Side-chain changes in a minibinder against a cupin domain-containing protein

This site on a cupin domain-containing protein asked a helical minibinder to fit against loops rich in proline, glycine and alanine, bordered by short stretches of helix and strand. Such a surface offers small nonpolar patches and exposed backbone, with only scattered charges.

Target sequence: MRSFDFSPSGPAPRDGASEGGEKAVALEALWFLNTRVEIRRPSADGADGVSIAEHRMPFGDSAPLHVHEREAEIFHLLEGEMRFRVGETETLARPGDTLVAPPGVPHTFRVESAKGARCLVITPGPDFEGLIRAAARPAEGPGLPPACAPTADQIEALGALALANRIELLGPPM

Starting binder, 79 residues: MSEKRILMLYILFAANFLRIAVEYKKNFRPLTEEEIKDAREMIKEVDKAVEYAKKNYSGLEELIELLEKYKKEFLELTS

Folding the sequences together gives this model.
Amino acid sequence: MRSFDFSPSGPAPRDGASEGGEKAVALEALWFLNTRVEIRRPSADGADGVSIAEHRMPFGDSAPLHVHEREAEIFHLLEGEMRFRVGETETLARPGDTLVAPPGVPHTFRVESAKGARCLVITPGPDFEGLIRAAARPAEGPGLPPACAPTADQIEALGALALANRIELLGPPM
Amino acid sequence: MSEKRILMLYILFAANFLRIAVEYKKNFRPLTEEEIKDAREMIKEVDKAVEYAKKNYSGLEELIELLEKYKKEFLELTS
Repeated sequence: MRSFDFSPSGPAPRDGASEGGEKAVALEALWFLNTRVEIRRPSADGADGVSIAEHRMPFGDSAPLHVHEREAEIFHLLEGEMRFRVGETETLARPGDTLVAPPGVPHTFRVESAKGARCLVITPGPDFEGLIRAAARPAEGPGLPPACAPTADQIEALGALALANRIELLGPPM
Repeated sequence: MSEKRILMLYILFAANFLRIAVEYKKNFRPLTEEEIKDAREMIKEVDKAVEYAKKNYSGLEELIELLEKYKKEFLELTS
């Protein structure tokens, strides 16, 4: 299997934007798959273990069906519209809506708004944040990551990183 | 992960990539020559995965149809 680097501890981005406000931008923003993630409150910053991240996703973005072994995943919509399936229940979420995927319950979503979506993702522990940090790289600009053609090796590695963080990829998206 | 699940996820990610690429082309920016080349190389590889999946598994027909839809649209827009 050909290896590739999903780790935040891998090569630092080569950019000239590291002075002045650049540390704040780099600390605030990661490119994770097709999304931009800003970790607003790392799980490690409090004894409660709660992680808060802001996600921006393009139109059509859809997670594979997946399950968290031990964490609820809380979604709070800020912009756009996202269709969720949590277990057997399908819900169209709009700004101001909150959805909860309980631990052990398979779920997925699809961004259905033409201009994309933005949400907070809140988890009670470090597992999803750990997957993000292992699979993402520092954002190289203010927007979404460039479109990147996936490979089968990258998908297999993503599955392994997810399992290492107690998340199992189960099947296709919506 | 089982082989079927890996194939399902790969076909899914390829379909989503093509859907997003089509949307970007239509509404936000032209794709670069490198992005088009990379997408066409992915299409060759996912086509092999689809042929393998059809031979070895059932239950992937709707996902394969979704991929073929976005593949057709991508190729038409970038021809």

The structures and binding effects described here, however plausible, were computed rather than measured. Initially the binder's first helix made nearly all the contacts. Each mutant was made from, and compared with, the best binder so far, called the template.

Mutant 1. Phe17Asn replaced a first-helix ring that lay against the target loop from Ala147 to Pro150. The binder's predicted hold was looser. No reliable pose emerged, but a small polar amide was probably a poor substitute for a ring covering this nonpolar loop.

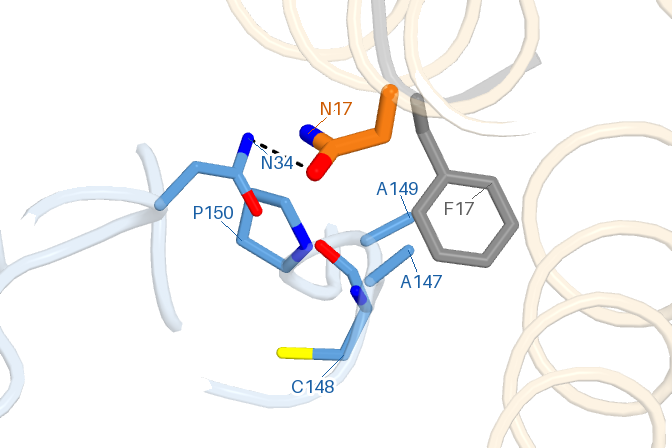
Phe17Asn, with the old side chain gray, the new one orange, and target Asn34 and Ala147 to Pro150 blue. Dashes in these pictures mark polar contacts in a single prediction; only those that persist from model to model count as bonds in the text.

Mutant 2. Phe13Gly, Asn16Gln and Phe17Ile came together. Binder Phe13 had touched target Pro64, Pro150, Ile155 and Leu158, next to Phe17 on its loop, while Asn16 grazed target Gly60, Ser62 and Pro173. The combination was predicted to reduce affinity. The complex could not be modelled confidently; losing both rings plausibly removed much of the buried surface, though no mutation could be blamed individually.

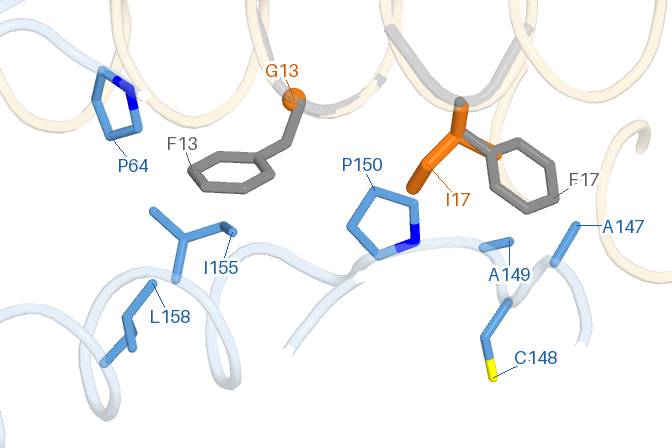
Phe17Ile and Phe13Gly laid onto the template's pose, with target Pro64, Ala147 to Pro150, Ile155 and Leu158.

Mutant 3. Asp38Trp altered a second-helix residue that only brushed target Ala149. When it was introduced, predicted binding declined. With no dependable pose, I could only suspect that the indole was too bulky for this edge of the interface.

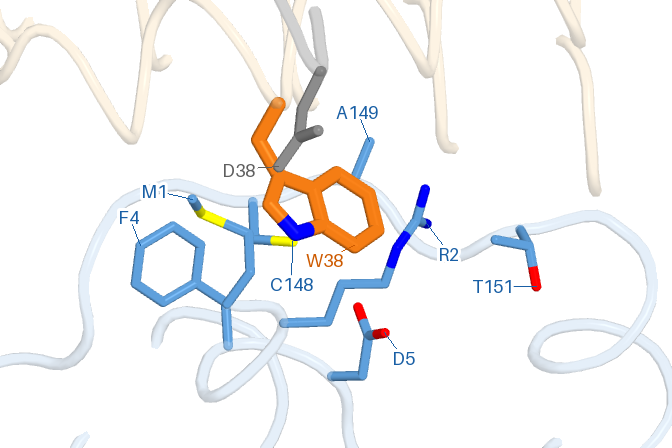
Asp38Trp near target Met1, Arg2, Phe4 and Ala149.

Mutant 4. Phe17Ile was combined with Arg19Gln and Glu23Met. Binder Phe17 had covered target Ala147 to Pro150, Arg19 had hydrogen-bonded to the backbone of target Gly60, and Glu23 had rested on target Phe59. Computed binding was impaired, and the starting design remained the template. The pose was uncertain, but any relief from removing a positive charge near target Arg110 was apparently outweighed.

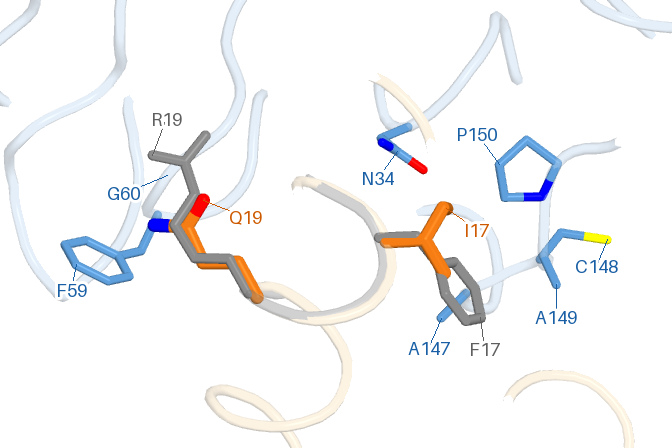
Phe17Ile and Arg19Gln laid onto the template's pose, with target Phe59, Gly60 and Ala147 to Pro150.

Mutant 5. Leu9Ile moved the branch point of a first-helix side chain lying against target Ile155, Leu169 and Gly171. The predicted hold was far tighter, and this became the template. Ile9 traded target Leu169 for Pro64, and the pose shifted: binder Met1 reached target Ile155 and Leu169, and binder Ile6 reached target Ala152. Binder Phe17 and Met42 left target Pro150, and Arg19 lost its hydrogen bond. The gain probably reflected a better seating of the whole helix.

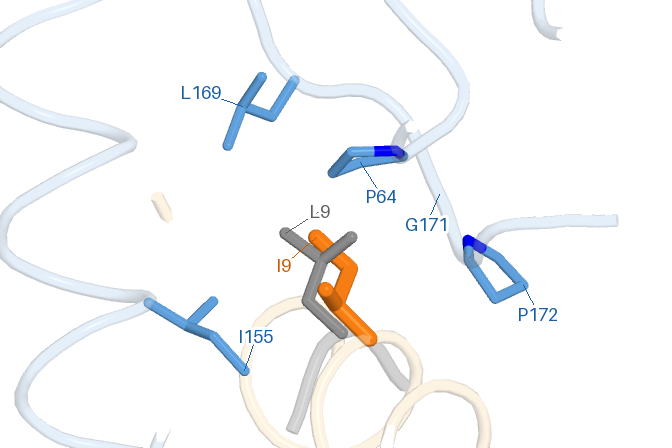
Leu9Ile among target Pro64, Ile155, Leu169, Gly171 and Pro172.

Mutant 6. Met1His changed the binder's first residue, now lying on target Ile155 and Leu169. It was predicted to reduce affinity greatly. Histidine found no lasting contact, and binder Ile6 and Ile9 lost target Ala152 and Pro64, respectively. Flexible, greasy methionine presumably suited this aliphatic patch better than a polar ring.

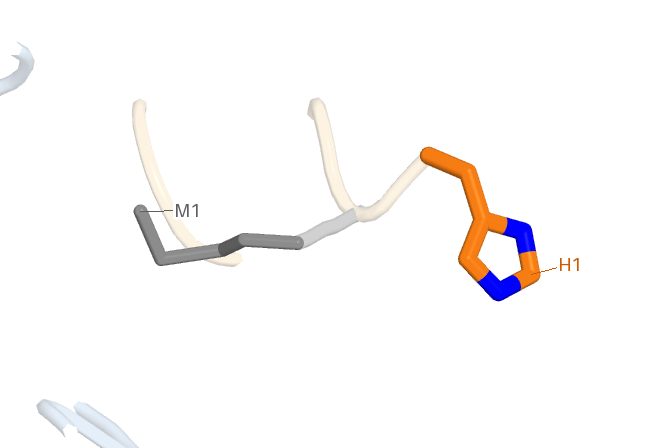
Met1His, with the old binder laid onto the new pose and no target residue near enough to draw.

Mutant 7. Tyr10His replaced a first-helix ring touching target Thr151, Ala152 and Ile155. Predicted binding declined sharply. Histidine kept those partners and added a hydrogen bond to the Ala152 backbone, so local contacts did not explain the result. The cost may have arisen elsewhere, as binder Ile9 lost target Pro64 and binder Leu12 lost target Pro173.

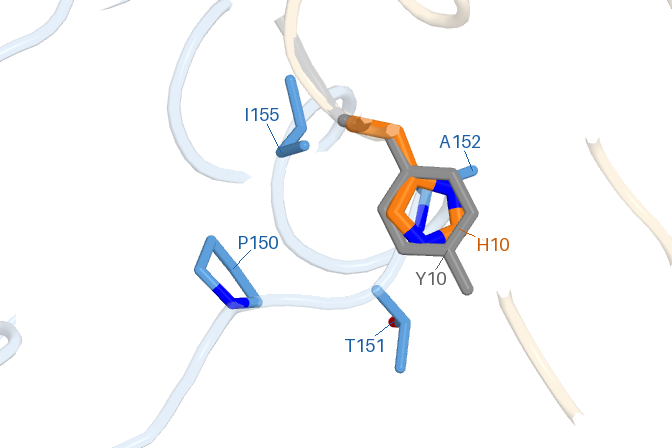
Tyr10His beside target Pro150, Thr151, Ala152 and Ile155.

Mutant 8. Arg5Met replaced a first-helix arginine that formed a salt bridge with target Glu168, hydrogen-bonded to the target's Leu169 backbone and leaned on its Leu170. Computed binding was severely impaired. No trustworthy pose resulted; methionine offers a long side chain but neither charge nor hydrogen-bond donors, which this strand probably required.

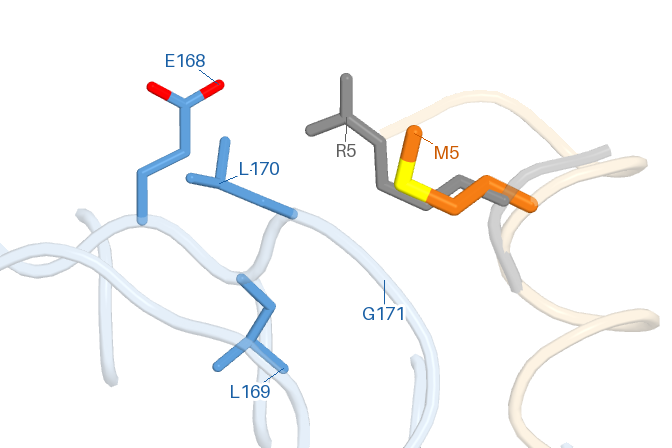
Arg5Met beside target Glu168 to Gly171.

Mutant 9. Glu34Lys and Ala53Val in the second helix accompanied Glu65Lys in the third; none of the original residues touched the target consistently. The predicted hold was far looser. The replacements made no stable contacts either, although binder Ile9 lost target Pro64 and binder Asn16 lost a hydrogen bond to target Met174. Direct contacts gave no explanation; altered net charge or helix packing may have contributed.

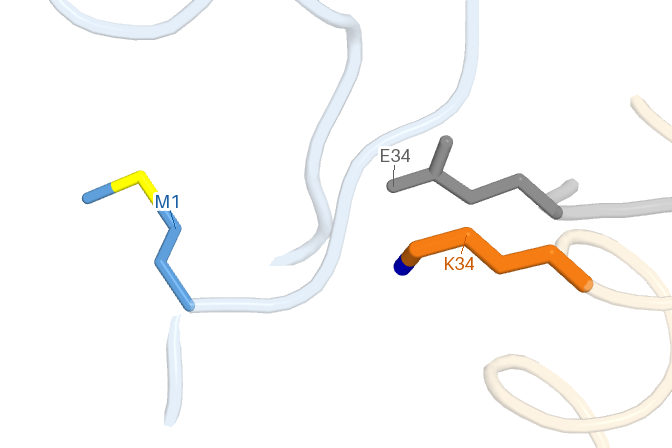
Glu34Lys with target Met1.

Mutant 10. Arg5Tyr put a phenol in place of the arginine paired with target Glu168. This was a strongly affinity-reducing change in the prediction. The binder could not be placed with confidence. Tyrosine can donate a hydrogen bond, but its rigid, neutral ring presumably could not replace the salt bridge.

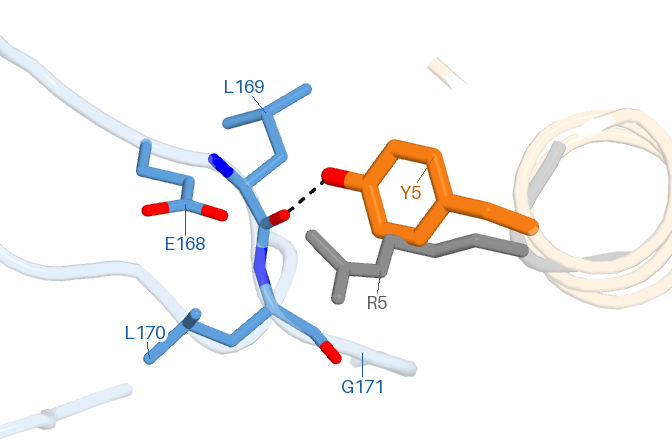
Arg5Tyr beside target Glu168 to Gly171.

Mutant 11. Leu12Val shortened a first-helix side chain resting on target Pro172 and Pro173. Predicted binding improved, and the mutation joined Leu9Ile in the template. Valine kept both prolines, while binder Arg29 gained a hydrogen bond to the backbone of target Asp5. A smaller residue may have let the helix settle more comfortably against these rigid rings.

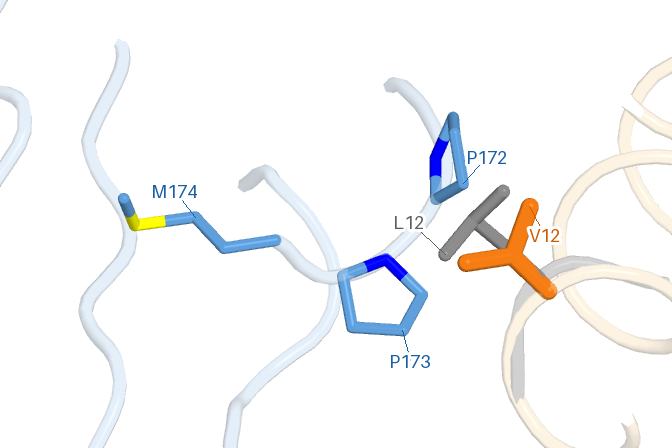
Leu12Val against target Pro172, Pro173 and Met174.

Mutant 12. Arg5Met, Tyr10Thr and Phe28Val spanned the first helix. Arg5 had engaged target Glu168 to Leu170, Tyr10 target Thr151, Ala152 and Ile155, and Phe28 target Pro8. Computed binding was impaired. Met5 lay on target Leu170 and Gly171 without a salt bridge, Thr10 no longer reached target Ile155, and Val28 had no persistent partner. Any of these losses could have mattered.

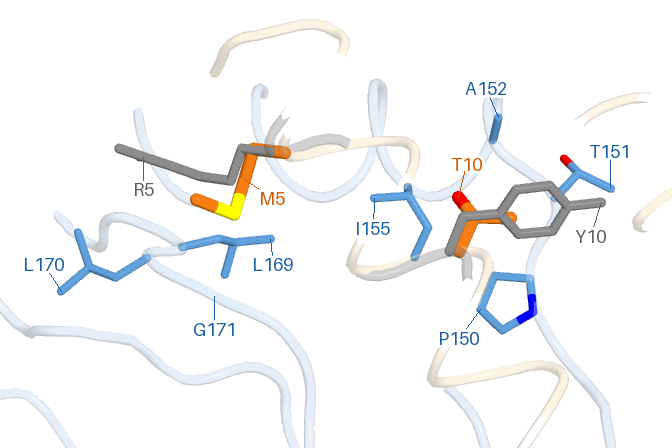
Tyr10Thr and Arg5Met with target Pro150 to Ala152, Ile155 and Leu169 to Gly171.

Mutant 13. Arg5Glu reversed the charge facing target Glu168 and the backbone of target Leu169 and Leu170. The predicted hold was much looser. Glu5 made no sustained contact, and binder Phe17, Ile20 and Ala21 lost their packing against target Phe4 or Phe6. As with methionine and tyrosine, the missing salt bridge was the likely cause, perhaps compounded here by repulsion.

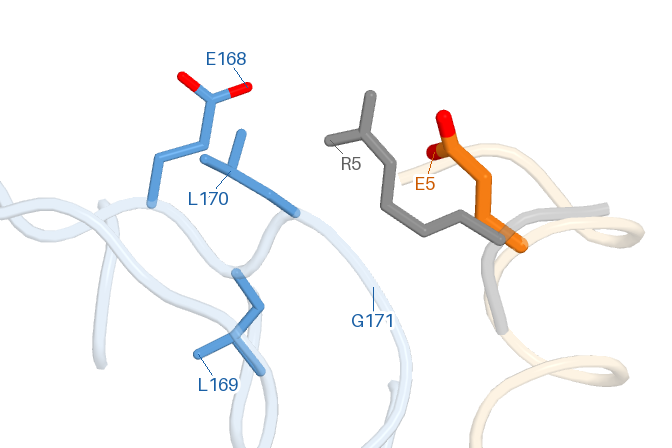
Arg5Glu beside target Glu168 to Gly171.

Mutant 14. Ile20Thr put a hydroxyl on the first helix where isoleucine had touched target Phe6 and Gly60. The change was predicted to be roughly affinity-neutral, and the template kept isoleucine. Threonine retained target Phe6 and exchanged Gly60 for Phe59, suggesting that its similar branched shape was sufficient.

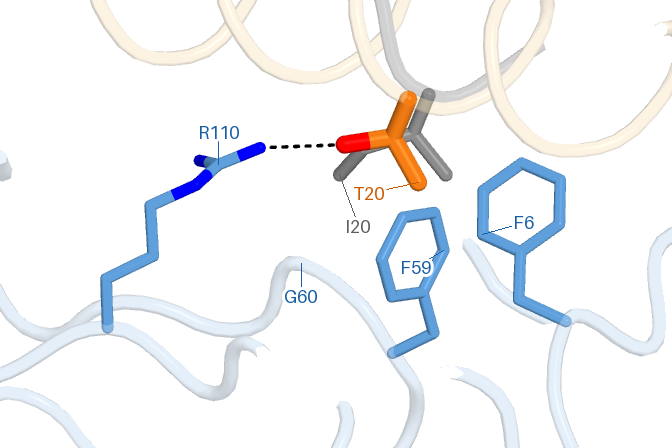
Ile20Thr among target Phe6, Phe59, Gly60 and Arg110.

Mutant 15. Val12Gly, Phe13Met and Tyr24Ile all fell in the first helix. Val12 had touched target Pro172 and Pro173, and Phe13 target Pro64, Pro150, Ile155 and Pro173; Tyr24 had lain on target Asp5 and Phe6, hydrogen-bonding to the former's backbone. Predicted binding improved, and all three were kept. Gly12 only skimmed its prolines, Met13 kept its proline contacts but not Ile155, and Ile24 met target Phe6 and Phe59. Binder Ile9 gained target Leu169, and binder Asn16 and Arg19 bonded to the target's Gly60 backbone, although hydrogen bonds to target Leu170 and Met174 were lost. Reduced bulk may have let the helix sit closer, but the individual contributions could not be separated.

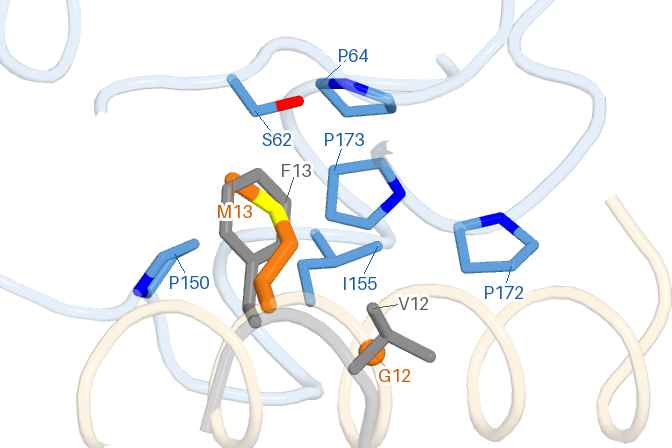
Phe13Met and Val12Gly with target Pro64, Pro150, Ile155, Pro172 and Pro173.

Mutant 15 was the best design overall and was predicted to bind far better than the start, from which it differed by Leu9Ile, Leu12Gly, Phe13Met and Tyr24Ile.

Final binder: MSEKRILMIYIGMAANFLRIAVEIKKNFRPLTEEEIKDAREMIKEVDKAVEYAKKNYSGLEELIELLEKYKKEFLELTS

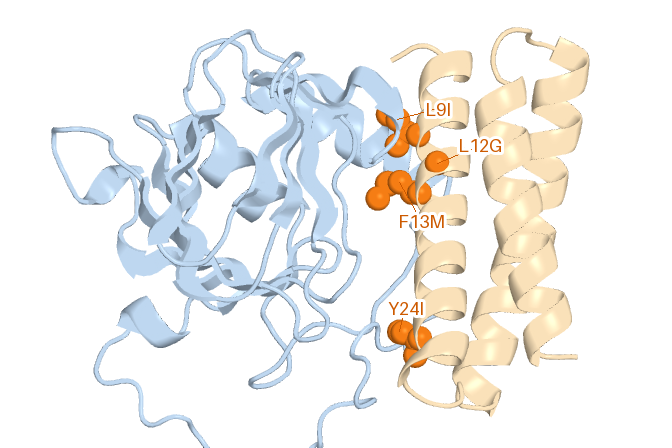
The final complex, with the target pale blue, the binder pale orange and side chains that differ from the start as orange spheres.

Taken together, the predictions favored a largely nonpolar first helix with a charged anchor near its beginning. The clearest preferences were binder Arg5 against target Glu168, isoleucine at position 9 between target Pro64 and Ile155, and binder Met1 and Tyr10 around target Ile155. Binder Phe17 also appeared important against target Cys148 and Ala149, since every mutant lacking it ranked lower. Position 12 favored a small residue against the target's prolines, and position 20 tolerated threonine. Binder Met13 and Ile24 were supported only together with Gly12.

The predictions disfavored neutral or acidic replacements at binder position 5, histidine at 1 or 10, and tryptophan at 38. They also cautioned against assuming that residues outside the interface could be changed freely.